# Side-chain swaps in a nanobody against a Listeria DUF4176 protein

The target is a DUF4176 domain-containing protein from Listeria.

Target sequence: MNEDKRNEKNLAIGSVIYLKDTLKKVMIISKKMVREFDGEPVYIDYTGCLYPEGLITNDILVFNQEDISAIIFKGYEDEDEIELAKRMATWENKASVKKLSKEEFRLKIKEESQKKAGKKYEL

Starting nanobody, numbered sequentially along the chain: QLQLVESGGGLVQAGGSLRLSCTASGSYIKMGWFRQGPGKEREFVAYISSTGGITYYADSVKGRFTISRDNAKNTLYLQMNSLKSEDTAVYYCAAQQNRFTVDNVWGKGTRVTVSS

All structures and binding effects described here are computed predictions, not measurements.

## Q96W/R99N

Looking at Q96W/R99N, the predicted binding verdict is unfavorable. In the parent's CDR3 loop, Gln96 grazes target Leu23 and Lys24, and the Arg99 backbone hydrogen-bonds to that lysine. The variant has no reliable placement, leaving the cause open, and the starting design remains the parent.

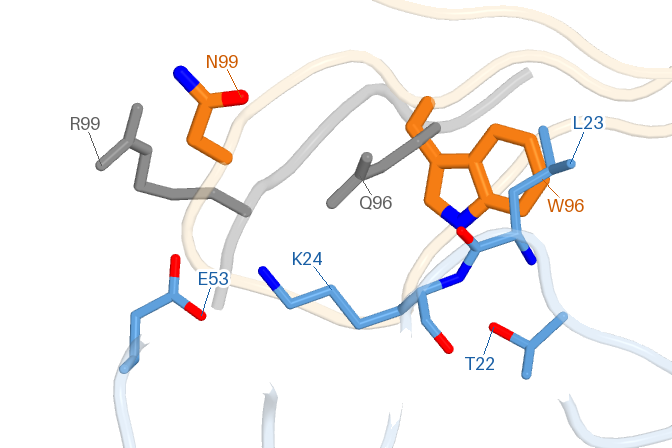
Q96W/R99N overlaid on the parent's pose, with old side chains gray, new ones orange, and target Thr22, Leu23, Lys24 and Glu53 blue. These views use one predicted model apiece and draw its polar contacts as dashes; the text goes by what most predictions agree on, which may be fewer bonds.

## V102I

The likely effect of V102I is that predicted binding gets stronger. Val102, in CDR3, rests against target Lys24 and Leu61; isoleucine also packs against Thr22 and Leu50. Its extra carbon probably fills this partly hydrophobic site better, although the backbone hydrogen bond to Thr22 disappears.

Elsewhere, binder Tyr47 gains a hydrogen bond to target Tyr18, binder Tyr56 loses one to target Ile71, and packing around target Leu23 loosens. This variant becomes the parent.

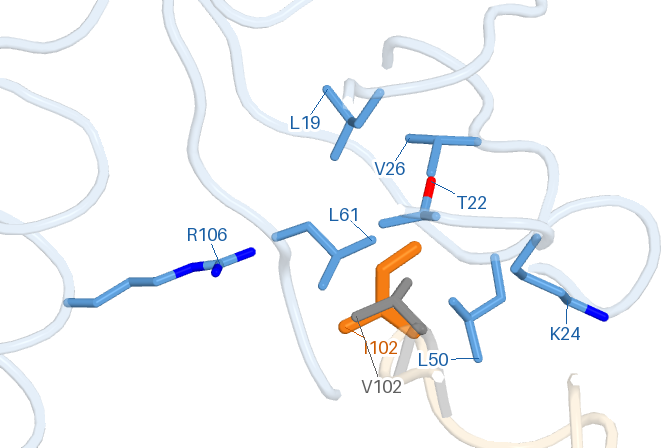
V102I among target Thr22, Lys24, Leu50 and Leu61.

## A94V/A95Y/T101K

Set against the parent, A94V/A95Y/T101K is predicted to bind far more weakly. Binder Ala94 and Ala95, at the base of CDR3, only brush target Leu23, as binder Thr101 does target Lys24 and Leu50. Larger residues may crowd the loop, but no dependable complex emerges to show this. The parent stays.

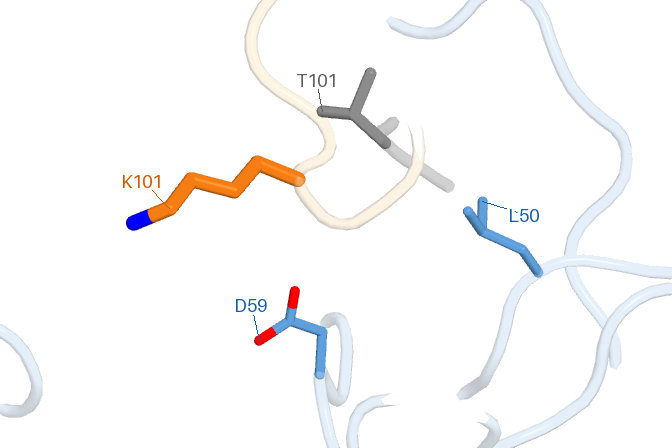
T101K with target Leu50 and Asp59.

## M31I/Y47R/F100L

If M31I/Y47R/F100L is made, the binder is expected to bind the target better. At framework position 47, arginine preserves tyrosine's hydrogen bond and packing with target Tyr18 and also reaches Leu23. Binder residue 31 still only skims target Leu23, and residue 100 still lies against target Glu53.

Binder Gln96 and Asn104 gain packing with target Lys24 and Leu23 respectively, while binder Lys30 approaches the like-charged target Lys25. A closer fit around this target loop may explain the gain, though no single swap can be credited. All three are carried forward.

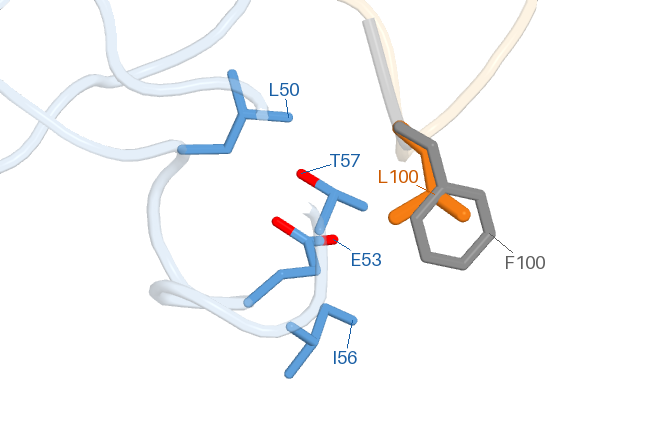
F100L with target Leu50, Glu53, Ile56 and Thr57.

## Q96R/I102L/N104D

Should Q96R/I102L/N104D be made, predicted recognition of the target will deteriorate sharply. All three parent residues engage the target loop from Asp21 to Lys24, and the variant cannot be placed with confidence. Repulsion is plausible, since binder Arg96 would lie near target Lys24 and binder Asp104 near target Asp21. The swaps are dropped.

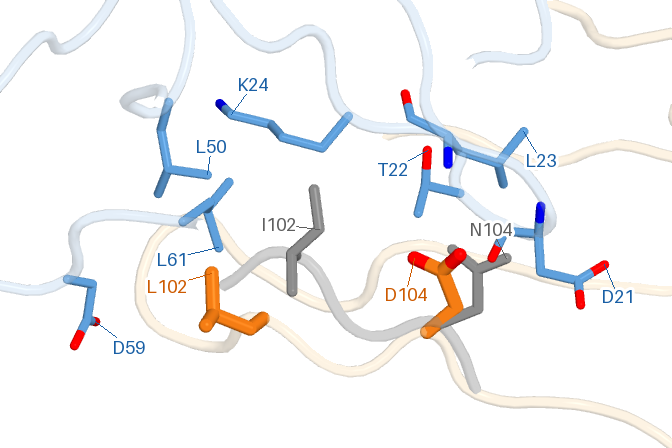
I102L/N104D overlaid on the parent's pose, with target Asp21 to Lys24, Leu50 and Leu61.

## G32F/R47I/L100I

According to the structural model, G32F/R47I/L100I greatly decreases binding to the target. In the parent, Gly32 lies at the edge of target Leu23, Arg47 bonds to target Tyr18, and Leu100 meets target Glu53. Phenylalanine may not fit where glycine did, and isoleucine cannot form arginine's side-chain hydrogen bonds, but the variant's pose is too uncertain to confirm either idea. The parent stays.

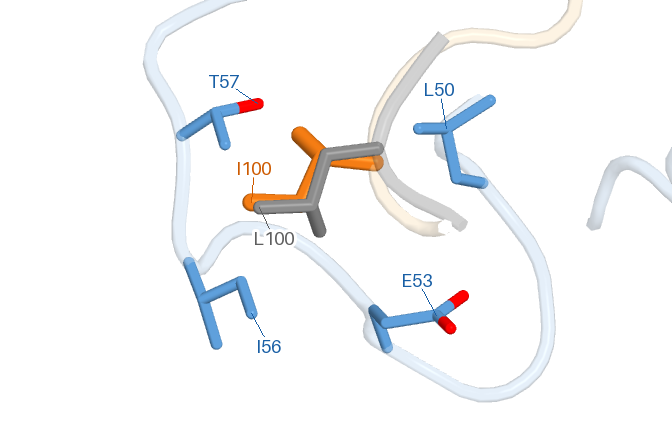
L100I overlaid on the parent's pose, with target Leu50, Glu53 and Ile56.

## N104I

For N104I, the computed binding verdict is unfavorable. Asn104, late in CDR3, hydrogen-bonds to the target backbone at Asp21 and Leu23. Isoleucine keeps the packing against target Thr22 and Leu23 but loses these bonds, suggesting that the polar amide matters here. Asparagine is retained.

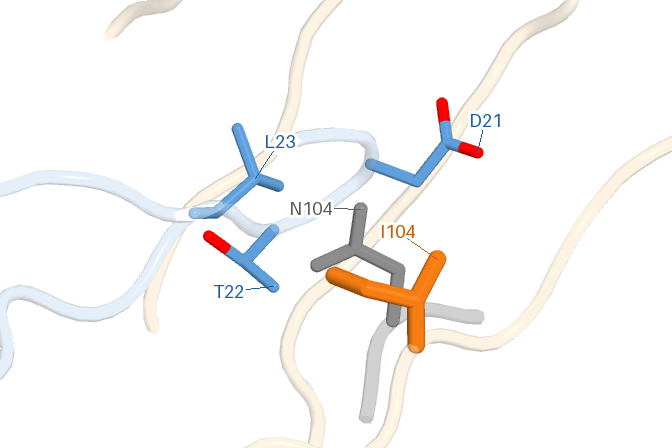
N104I beside target Asp21, Thr22 and Leu23.

## Q96H

The likely effect of Q96H is that modelled binding gets neither stronger nor weaker. Histidine keeps glutamine's contact with target Lys24 and adds Leu23, but binder Lys30 and Arg99 lose their hydrogen bonds to that loop. Gains and losses may roughly cancel, and the parent is unchanged.

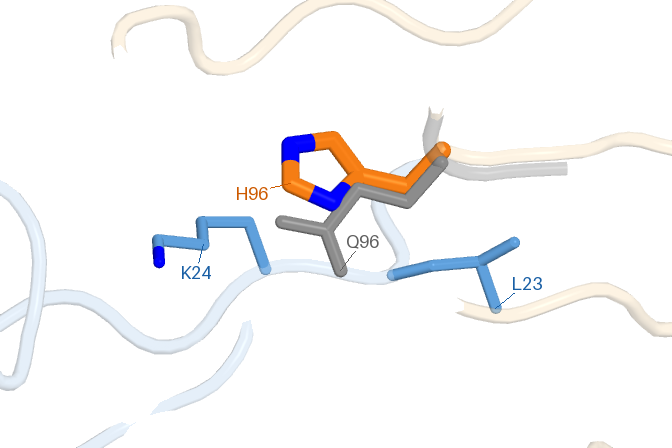
Q96H beside target Leu23 and Lys24.

## T101D/I102L

Compared with the parent, T101D/I102L is predicted to bind much more weakly. Binder Thr101 makes only glancing contact, whereas Ile102 nestles among target Thr22, Lys24, Leu50 and Leu61. The variant finds no convincing pose and is discarded. Both variants containing Leu102 fare badly, hinting that side-chain branching matters, but the new charge at 101 could also be responsible here.

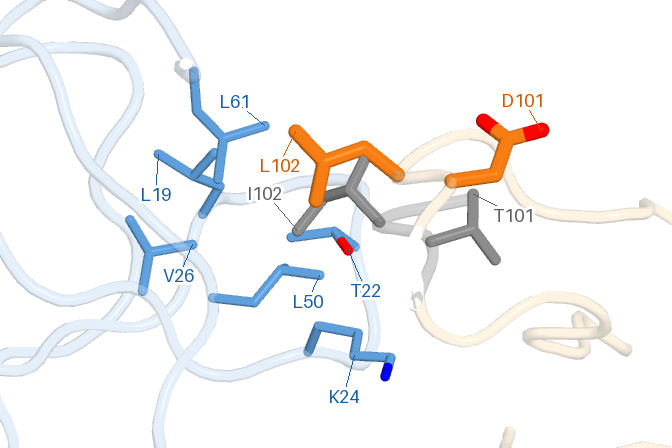
T101D/I102L with target Thr22, Lys24, Leu50 and Leu61.

## A95K

If A95K is made, the binder is expected to bind worse. Lysine, like alanine, scarcely reaches target Leu23, and neighboring binder Gln96 even gains packing there. The contacts do not explain the loss, and alanine stays.

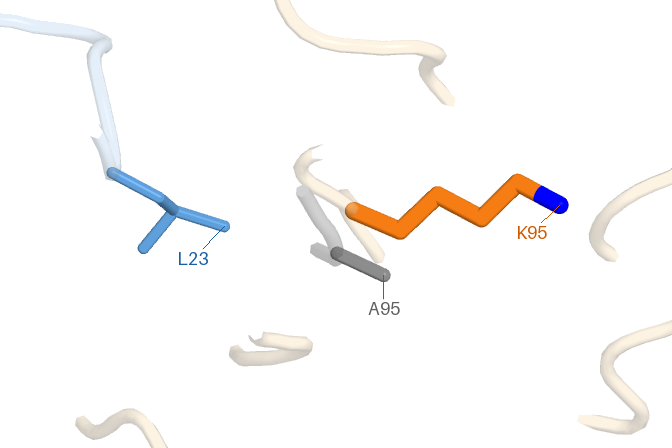
A95K near target Leu23.

## Q96G/L100I

Should Q96G/L100I be made, recognition of the target is predicted to deteriorate. Glycine gives up the packing against target Lys24, and isoleucine that against target Glu53. CDR3 appears to readjust: the backbones of Asn98 and Thr101 bond to target Lys24, and Arg99 takes over the Glu53 contact. Binder Lys30, however, loses its hydrogen bonds to target Tyr18 and Leu23. The new contacts apparently fail to compensate, and neither swap is kept.

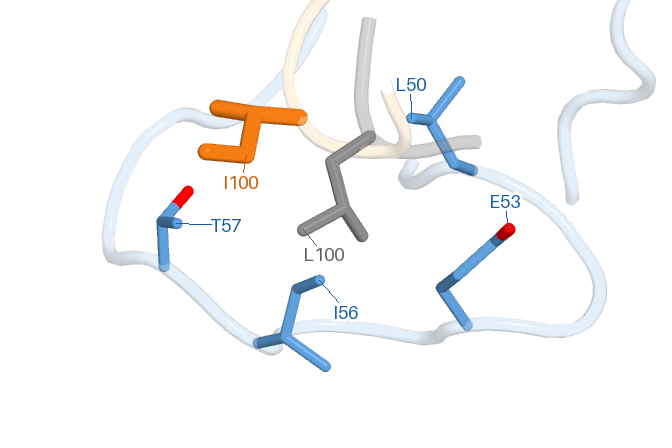
L100I with target Leu50, Glu53, Ile56 and Thr57.

## R47Y/R99P

According to the structural model, R47Y/R99P decreases binding substantially. The restored binder Tyr47 touches target Leu23 but lacks arginine's hold on target Tyr18. Proline keeps the backbone bond to target Lys24, yet its rigid ring may distort CDR3. Binder Gln96 loses its packing with target Lys24, and binder Ile102 leaves target Leu50 while gaining a backbone bond to Thr22. The parent stays.

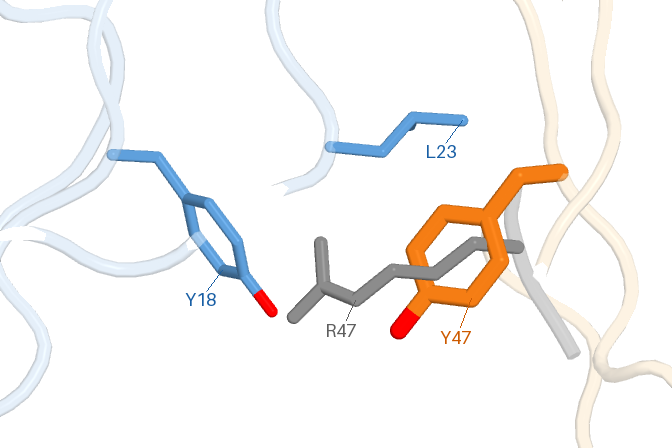
R47Y beside target Tyr18 and Leu23.

## T51I/R99H

Looking at T51I/R99H, the predicted binding verdict is favorable. Position 51, in CDR2, has no lasting target contact before or after, and binder His99 makes the same backbone bond to target Lys24 as arginine. The contacts therefore do not explain the gain, though less positive charge near that lysine might help. Both swaps enter the parent.

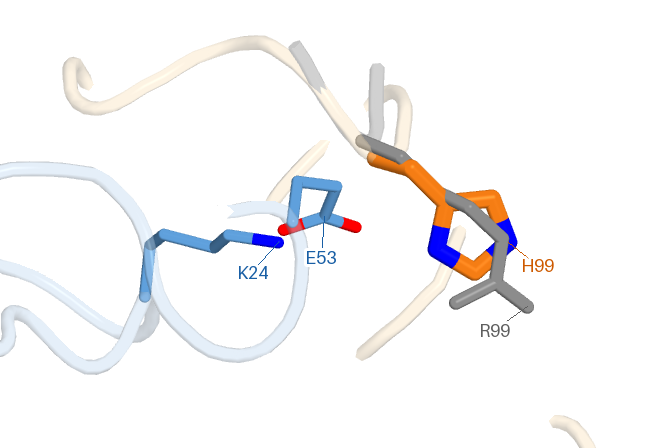
R99H with target Lys24 and Glu53.

## R47Y/Q96D/H99P

The likely effect of R47Y/Q96D/H99P is that computed binding gets far weaker. This happens although binder Tyr47 keeps arginine's contacts with target Tyr18 and Leu23, and binder Asp96 adds a salt bridge to target Lys24. Proline loses the backbone bond to that lysine, while binder Leu100 and Asn104 slip from target Glu53 and Thr22 respectively. Distortion by proline is again plausible, but cannot be separated from the accompanying swaps. None is kept.

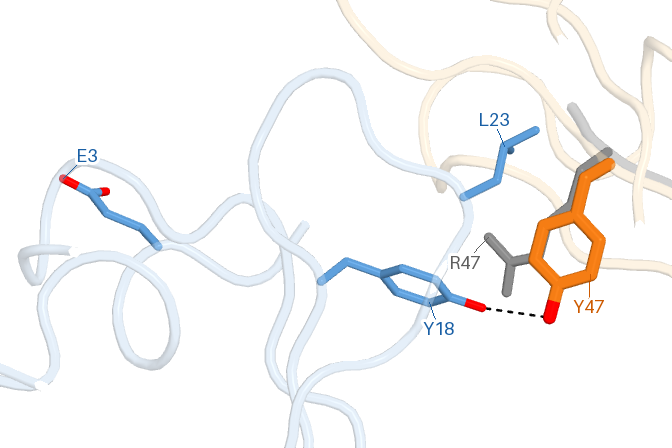
R47Y with target Glu3, Tyr18 and Leu23.

## R47M/N104Q

Relative to the parent, R47M/N104Q is expected to bind far more weakly. Methionine loses arginine's hydrogen bond and makes only faint contact with target Tyr18 and Leu23. The longer binder Gln104 preserves the bonds to the target backbone but not the packing against Leu23.

Binder Lys30, Leu100 and Ile102 also lose contacts, while Phe34 and Tyr56 gain some, suggesting a shifted, poorer fit. The parent stays.

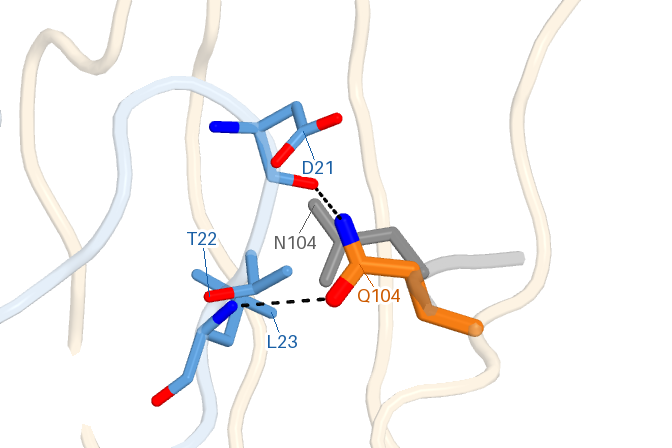
N104Q beside target Asp21, Thr22 and Leu23.

## R47K/L100I/I102E

If R47K/L100I/I102E is made, the binder is predicted to bind much worse. The parent's Arg47 holds target Tyr18, its Leu100 meets target Glu53 and Ile56, and its Ile102 lies against target Leu50 and Leu61. Burying glutamate beside those leucines is probably costly, but with three swaps and no trustworthy pose, the cause is uncertain. The variant is discarded.

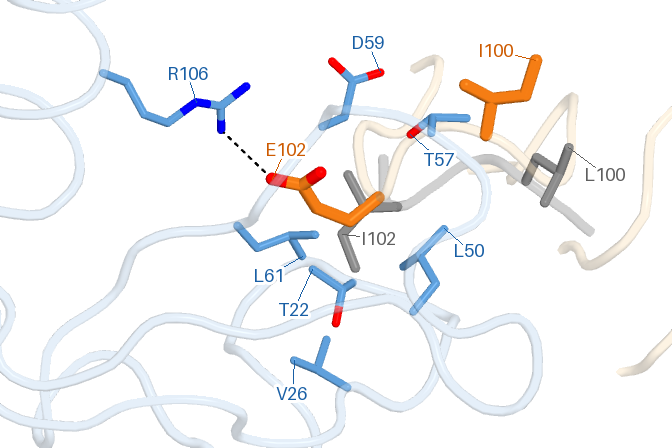
L100I/I102E with target Thr22, Leu50, Thr57 and Leu61.

## The final design

The best design carries M31I/Y47R/T51I/R99H/F100L/V102I. It is predicted to bind far better than the starting nanobody, with moderate confidence in the modelled interface.

Final sequence: QLQLVESGGGLVQAGGSLRLSCTASGSYIKIGWFRQGPGKEREFVARISSIGGITYYADSVKGRFTISRDNAKNTLYLQMNSLKSEDTAVYYCAAQQNHLTIDNVWGKGTRVTVSS

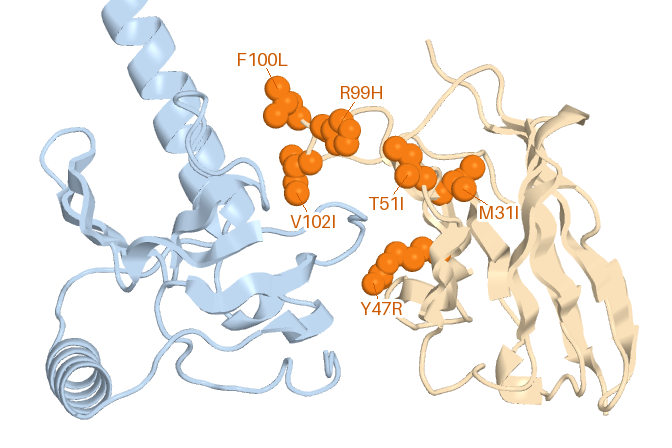
The final complex, with the target pale blue, the binder pale orange, and side chains that differ from the start as orange spheres.

## What this target wants from a binder

The predictions favor a binder that grips the target loop from Lys20 to Lys24 along with nearby strand residues Tyr18, Leu50 and Leu61. At binder position 102 they favor hydrophobic isoleucine over valine, and at 104 an asparagine that bonds to the target backbone. Single swaps support both choices. Arg47, bonding to target Tyr18, and Leu100, against target Glu53 and Ile56, are supported only in combination with other swaps, as is His99.

Unchanged binder residues complete the modelled interface. Lys30 bonds to target Tyr18 and Leu23, the aromatic Phe34 and Trp106 lie against the target loop, and Glu41 and Arg42 form salt bridges with target Lys20 and Asp21 respectively.

The predictions disfavor lysine at binder position 95 and isoleucine at 104. Less certainly, since the swaps come in groups, they disfavor bulk at 32, 94 and 95, proline at 99, isoleucine at 100, charge at 101 or 102, leucine at 102, and replacement of Arg47.